Designing a nanobody against ribonuclease VapC

The target is bacterial ribonuclease VapC: MGSTVIYLLDTNTCIQYLTGRSPAVMARFKRVRRVEIALCDVVKAELYYGANKSSRREANLALYERFFSQYVSLPFDGTAAIIYGRLRATLEAVGQPIGPYDLMIAAISLANNLILVTHNVDEFSRVEGLTIEDWEV

The starting nanobody, numbered sequentially along its chain: EVQLVESGGGLVQPGGSLTLSCAASGFTFSTFAMAWYRQAPGKKRELVAGINTRGYTYYMDSVKGRFTISRDNAKNSVYLQMNSLRAEDTAVYYCAAFGVLDGFTSYWGQGTLVTVSS

All structures and binding outcomes here come from computation, not measurement.

Q: The binder's Thr31, in CDR1, has no steady contact with the target. What does Thr31Arg do?

A: Predicted affinity is essentially unchanged, and the starting design remains the current lead. Arg31 finds no lasting partner either, probably because it sits too far from the target.

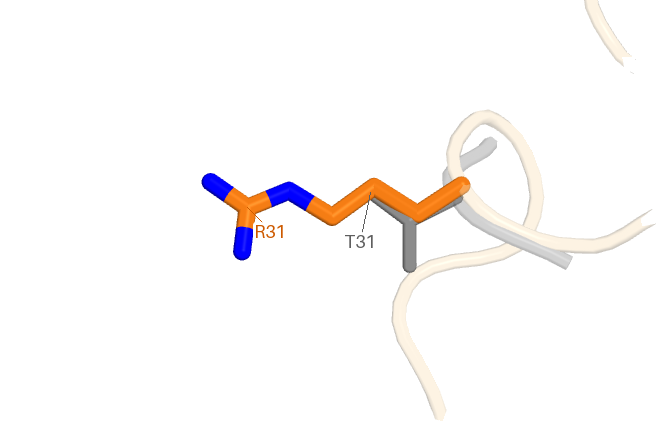
Thr31Arg, with the old side chain gray and the new one orange; target residues, blue in close-ups, are too distant to be drawn here. These views use one predicted model apiece and draw its polar contacts as dashes; a bond that most other predictions lack is treated as absent in the text.

Q: Ala33 in CDR1 rests against target Val94, while Arg54 in CDR2 hydrogen-bonds to the target backbone at Ser125, Val127 and Leu130. How does Ala33Val + Arg54Met fare?

A: Predicted affinity falls, and no reliable binding position emerges. Methionine cannot donate arginine's side-chain hydrogen bonds, but the larger valine may also be responsible.

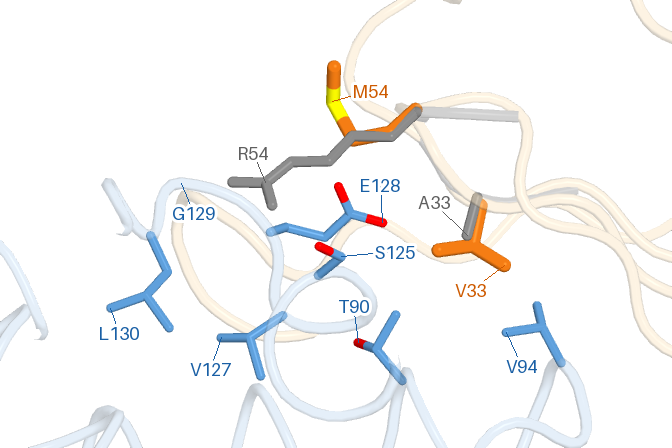
Ala33Val + Arg54Met laid onto the earlier design's pose, near target Val94, Ser125, Val127 and Leu130.

Q: In CDR2, Asn52 touches and hydrogen-bonds to target Gln96, and Tyr58 lies against target Val94 and Gly95. What follows from Asn52Val + Tyr58Ser?

A: Predicted affinity rises sharply, and this variant becomes the current lead. Ser58 hydrogen-bonds to the backbone of target Val94 and Gly95 and touches Gln96, while Val52 only grazes the target. Binder Gly50 gains a backbone hydrogen bond to target Gln96, and binder Tyr56 now bonds to target Asp122. The small serine may let CDR2 settle closer, though neither substitution is tested alone.

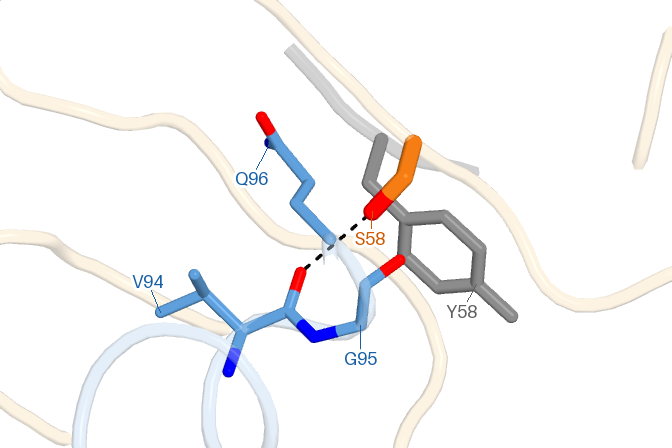
Tyr58Ser with target Val94, Gly95 and Gln96.

Q: Phe98 in CDR3 presses on Ala93 and Val94 of a target helix. What happens with Phe98His?

A: The substitution is predicted to destabilize the complex severely, leaving the binder's placement uncertain. A smaller, polar ring is probably a poor cover for these nonpolar residues.

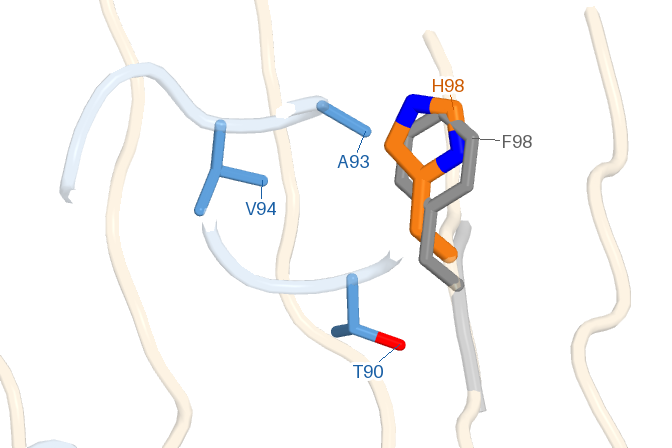
Phe98His with target Thr90, Ala93 and Val94.

Q: Near Phe98 and its target partners Ala93 and Val94, CDR3's Val100 touches target Arg86, Thr90 and Glu128. What about Phe98Ala + Val100Leu?

A: Predicted affinity falls steeply, with no dependable bound structure. Removing the ring could explain this alone, so little can be said about leucine.

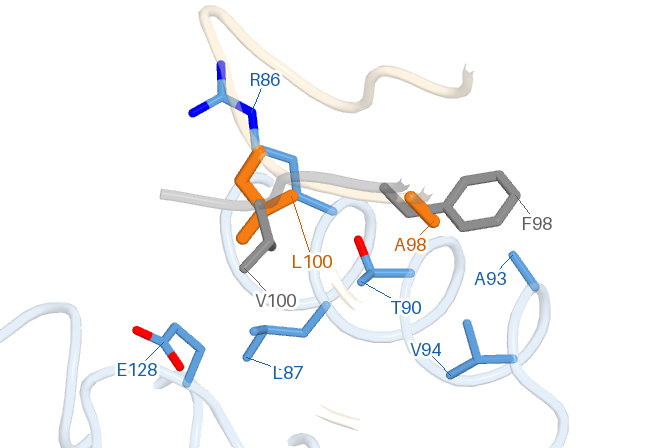
Phe98Ala + Val100Leu with target Arg86, Thr90, Ala93, Val94 and Glu128.

Q: Phe98Leu keeps a nonpolar side chain at the position facing target Ala93 and Val94. How does it compare with the current lead?

A: There is a large fall in predicted affinity, and the binder cannot be placed reliably. Hydrophobicity alone seems insufficient; the ring's size and shape probably matter too.

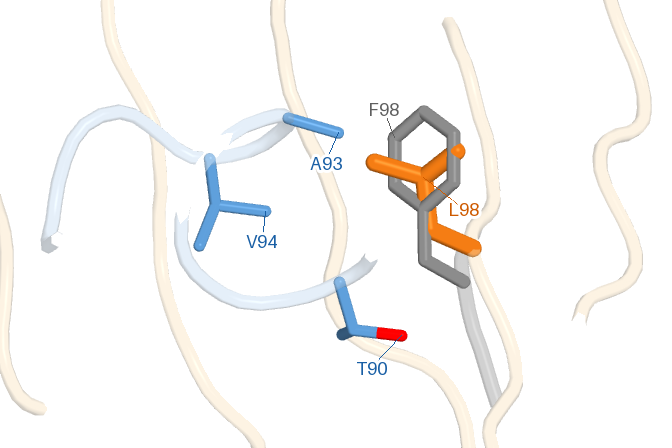
Phe98Leu with target Thr90, Ala93 and Val94.

Q: In CDR2, the Gly50 backbone hydrogen-bonds to target Gln96, and Thr53 to target Glu128. What does Gly50Trp + Thr53Tyr do?

A: The pair is predicted to destabilize the complex greatly. No trustworthy arrangement emerges, perhaps because one or both bulky rings crowd a closely fitting surface.

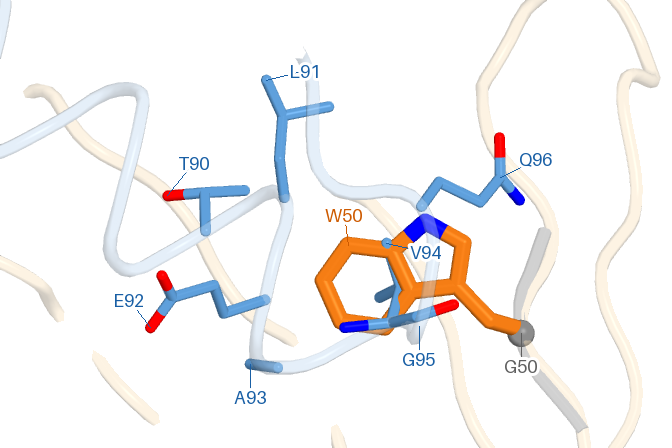
Gly50Trp laid onto the earlier design's pose, near target Val94, Gly95 and Gln96.

Q: Ser58 in CDR2 hydrogen-bonds to the target backbone at Val94 and Gly95. How does Ser58Pro fare?

A: Predicted affinity falls sharply, and the binding geometry becomes uncertain. Proline has neither a hydroxyl nor a backbone NH to donate a hydrogen bond, and its ring may distort the chain.

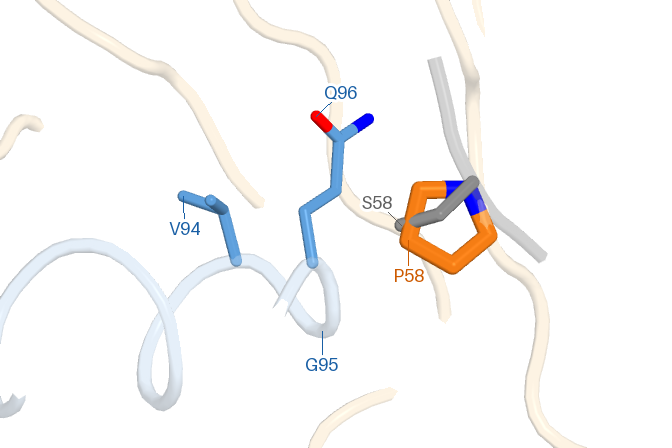
Ser58Pro with target Val94, Gly95 and Gln96.

Q: Ala33 in CDR1 touches target Val94. What does Ala33Val do by itself?

A: It is predicted to destabilize the complex. Val33 touches target Thr90 as well as Val94, so the contacts do not explain the loss. Its branched side chain may fit too tightly.

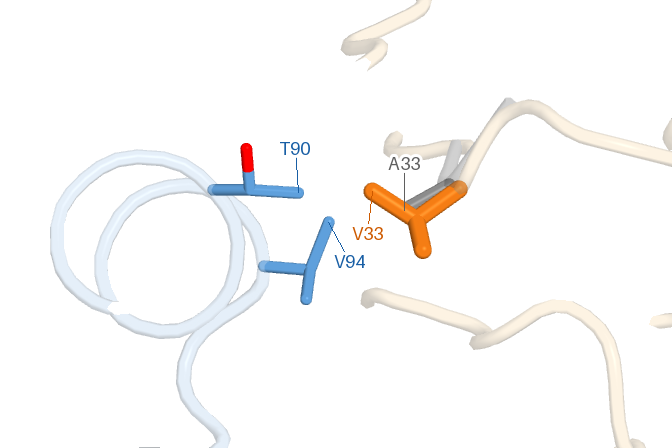
Ala33Val with target Thr90 and Val94.

Q: Thr53 in CDR2 hydrogen-bonds to target Glu128, and Phe104 in CDR3 lies on target Ala89 and Thr90. What comes of Thr53Ile + Phe104Ala?

A: Predicted affinity falls. Ile53 touches Glu128 without the hydrogen bond, Ala104 has no steady contact, and binder Tyr56 loses target Asp122. These losses apparently outweigh a new backbone hydrogen bond from binder Gly99 to Thr90.

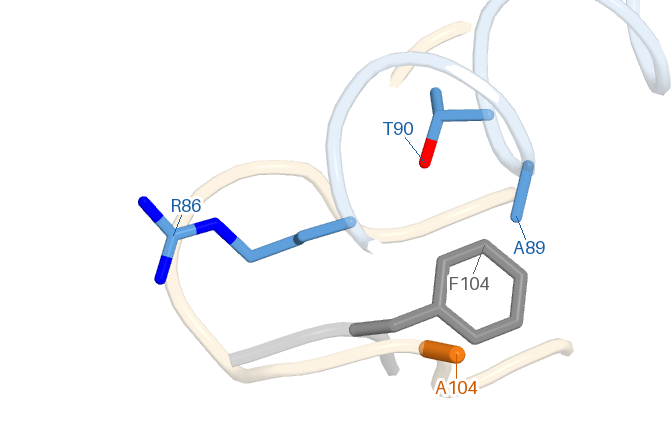
Phe104Ala with target Arg86, Ala89 and Thr90.

Q: Val100 in CDR3 sits against target Arg86, Thr90 and Glu128. What is the effect of Val100Glu?

A: Predicted affinity holds about level, and the current lead stays. Glu100 forms a salt bridge with Arg86 but gives up the other contacts, plausibly an even trade.

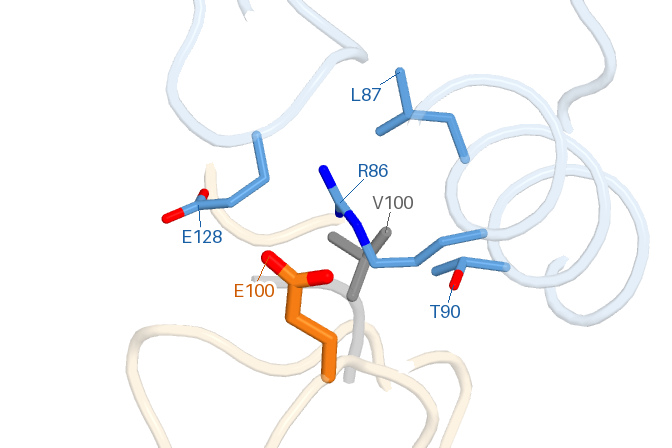
Val100Glu with target Arg86, Leu87, Thr90 and Glu128.

Q: In CDR2, Val52 brushes target Leu91, Val94, Gln96 and Arg126, while Thr53 bonds to target Glu128. What about Val52Tyr + Thr53Arg?

A: This variant is predicted to destabilize the complex strongly and has no well-defined placement. Arginine could in principle pair with Glu128, but either enlarged side chain may lack room.

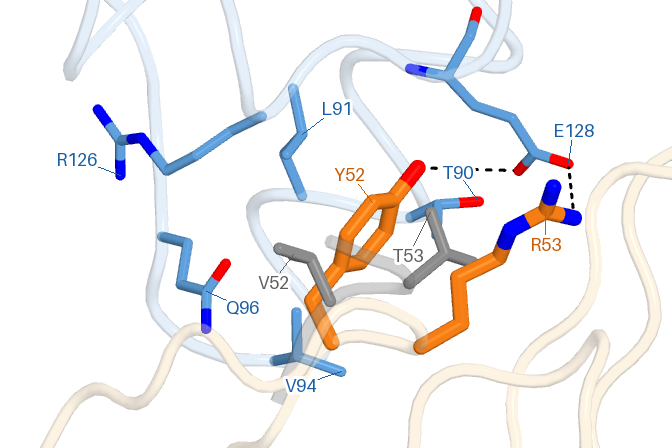
Val52Tyr + Thr53Arg with target Leu91, Val94, Gln96, Arg126 and Glu128.

Q: Tyr56 in CDR2 hydrogen-bonds to target Asp122 and leans on Ser125 and Arg126; Gly99 in CDR3 skims target Thr90. How does Tyr56Phe + Gly99Asp fare?

A: Predicted affinity falls. Phe56 keeps its backbone bond to target Gln96 but, lacking a hydroxyl, loses Asp122. Binder Asp99 and Leu101 gain backbone bonds to target Thr90 and Arg86, respectively, while binder Phe104 loses its helix contacts. Either substitution could be responsible.

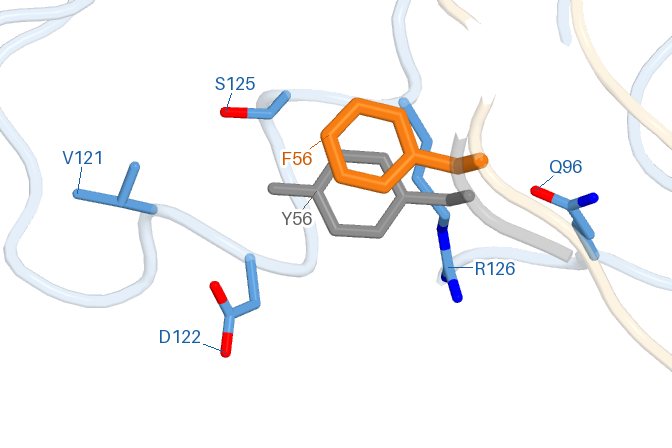
Tyr56Phe with target Gln96, Asp122, Ser125 and Arg126.

Q: Val100 in CDR3 still meets target Arg86, Thr90 and Glu128. What is the effect of Val100Trp?

A: It is predicted to stabilize the complex and is carried into the current lead. Trp100 contacts target Ile83, Arg86, Leu87, Leu110 and Glu128, and hydrogen-bonds to the Glu128 backbone. The indole appears to fill a nonpolar hollow beyond valine's reach while offering an NH donor.

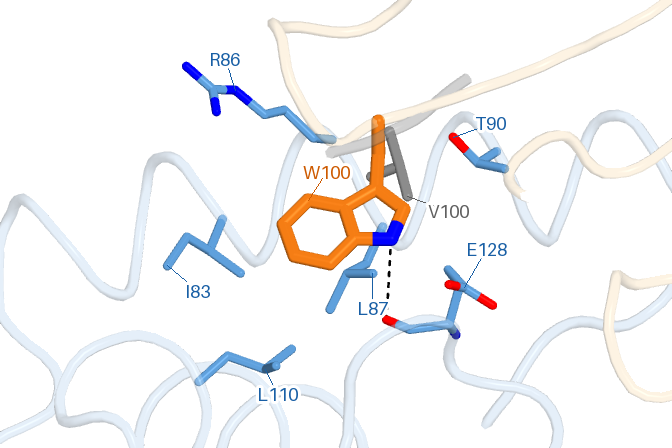
Val100Trp with target Ile83, Arg86, Leu87, Leu110 and Glu128.

Q: Gly103 in CDR3 just grazes target Arg86. What does Gly103Arg do?

A: Predicted affinity hardly moves, so glycine stays. Arg103 also only grazes Arg86, suggesting a peripheral position. A new backbone bond from binder Asp102 to Arg86 brings no evident benefit.

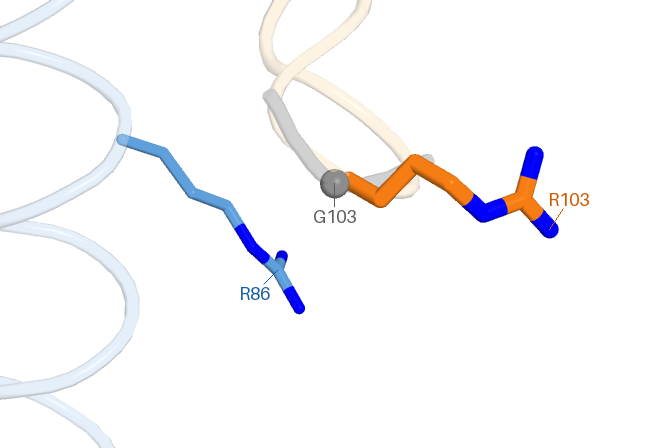
Gly103Arg with target Arg86.

Q: In CDR3, Trp100 reaches target Ile83, Leu87 and Leu110, and Phe104 covers target Ala89 and Thr90. What follows from Trp100Arg + Phe104Leu?

A: Predicted affinity falls steeply. Both new residues make only glancing contact, and binder Tyr56 loses target Asp122. Lost aromatic packing is a likely cause, perhaps compounded by positive charge near target Arg86.

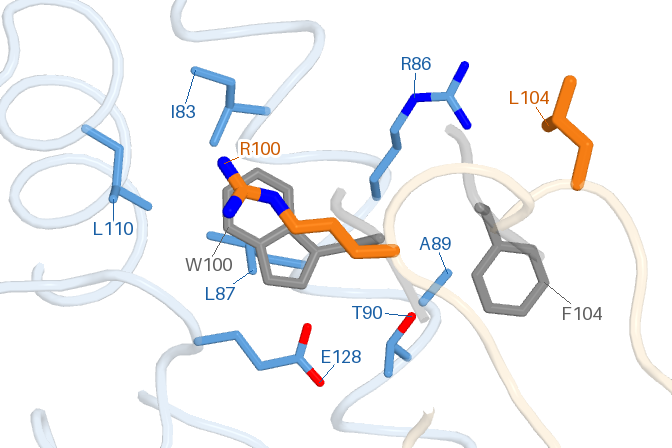
Trp100Arg + Phe104Leu with target Ile83, Arg86, Leu87, Ala89, Thr90 and Leu110.

Q: Binder Tyr56 bonds to target Asp122, and binder Phe98 covers target Ala93 and Val94. How does Tyr56Arg + Phe98Ile fare?

A: The pair is predicted to destabilize the complex. Arg56 forms a salt bridge with Asp122 but lies near the target's positive Arg126. Ile98 keeps both contacts and adds target Thr90. Charge repulsion, the missing ring at 98, or both may account for the loss.

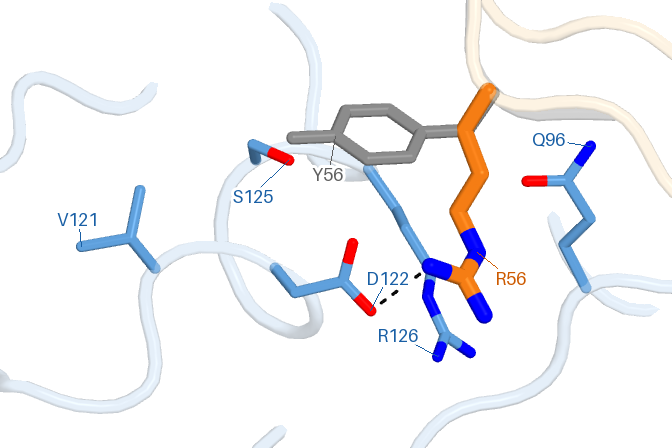
Tyr56Arg with target Gln96, Asp122, Ser125 and Arg126.

The best design overall carries Asn52Val + Tyr58Ser + Val100Trp, with a confidently modelled interface and predicted affinity far above the start: EVQLVESGGGLVQPGGSLTLSCAASGFTFSTFAMAWYRQAPGKKRELVAGIVTRGYTSYMDSVKGRFTISRDNAKNSVYLQMNSLRAEDTAVYYCAAFGWLDGFTSYWGQGTLVTVSS

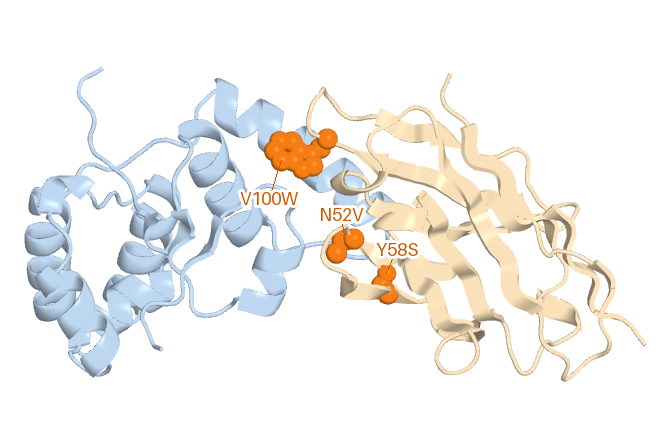
The final complex, with the target pale blue, the binder pale orange and side chains that differ from the start as orange spheres.

Against this target, the predictions favor aromatic CDR3 side chains: Trp100 among target Ile83, Leu87 and Leu110, Phe98 over Ala93 and Val94, and probably Phe104 on Ala89 and Thr90. In CDR2 they favor compact Gly50, Val52 and Ser58 around target Gln96, with hydrogen bonds from Thr53 to target Glu128, Arg54 to the target backbone, and Tyr56 to target Asp122. Most of these CDR2 preferences rest on paired substitutions.

The predictions argue against enlarging binder Ala33, replacing Phe98, putting proline at 58, or loading 50, 52 and 53 with bulky residues. Added charge at 31, 100 or 103 brings no predicted gain, even where a salt bridge forms.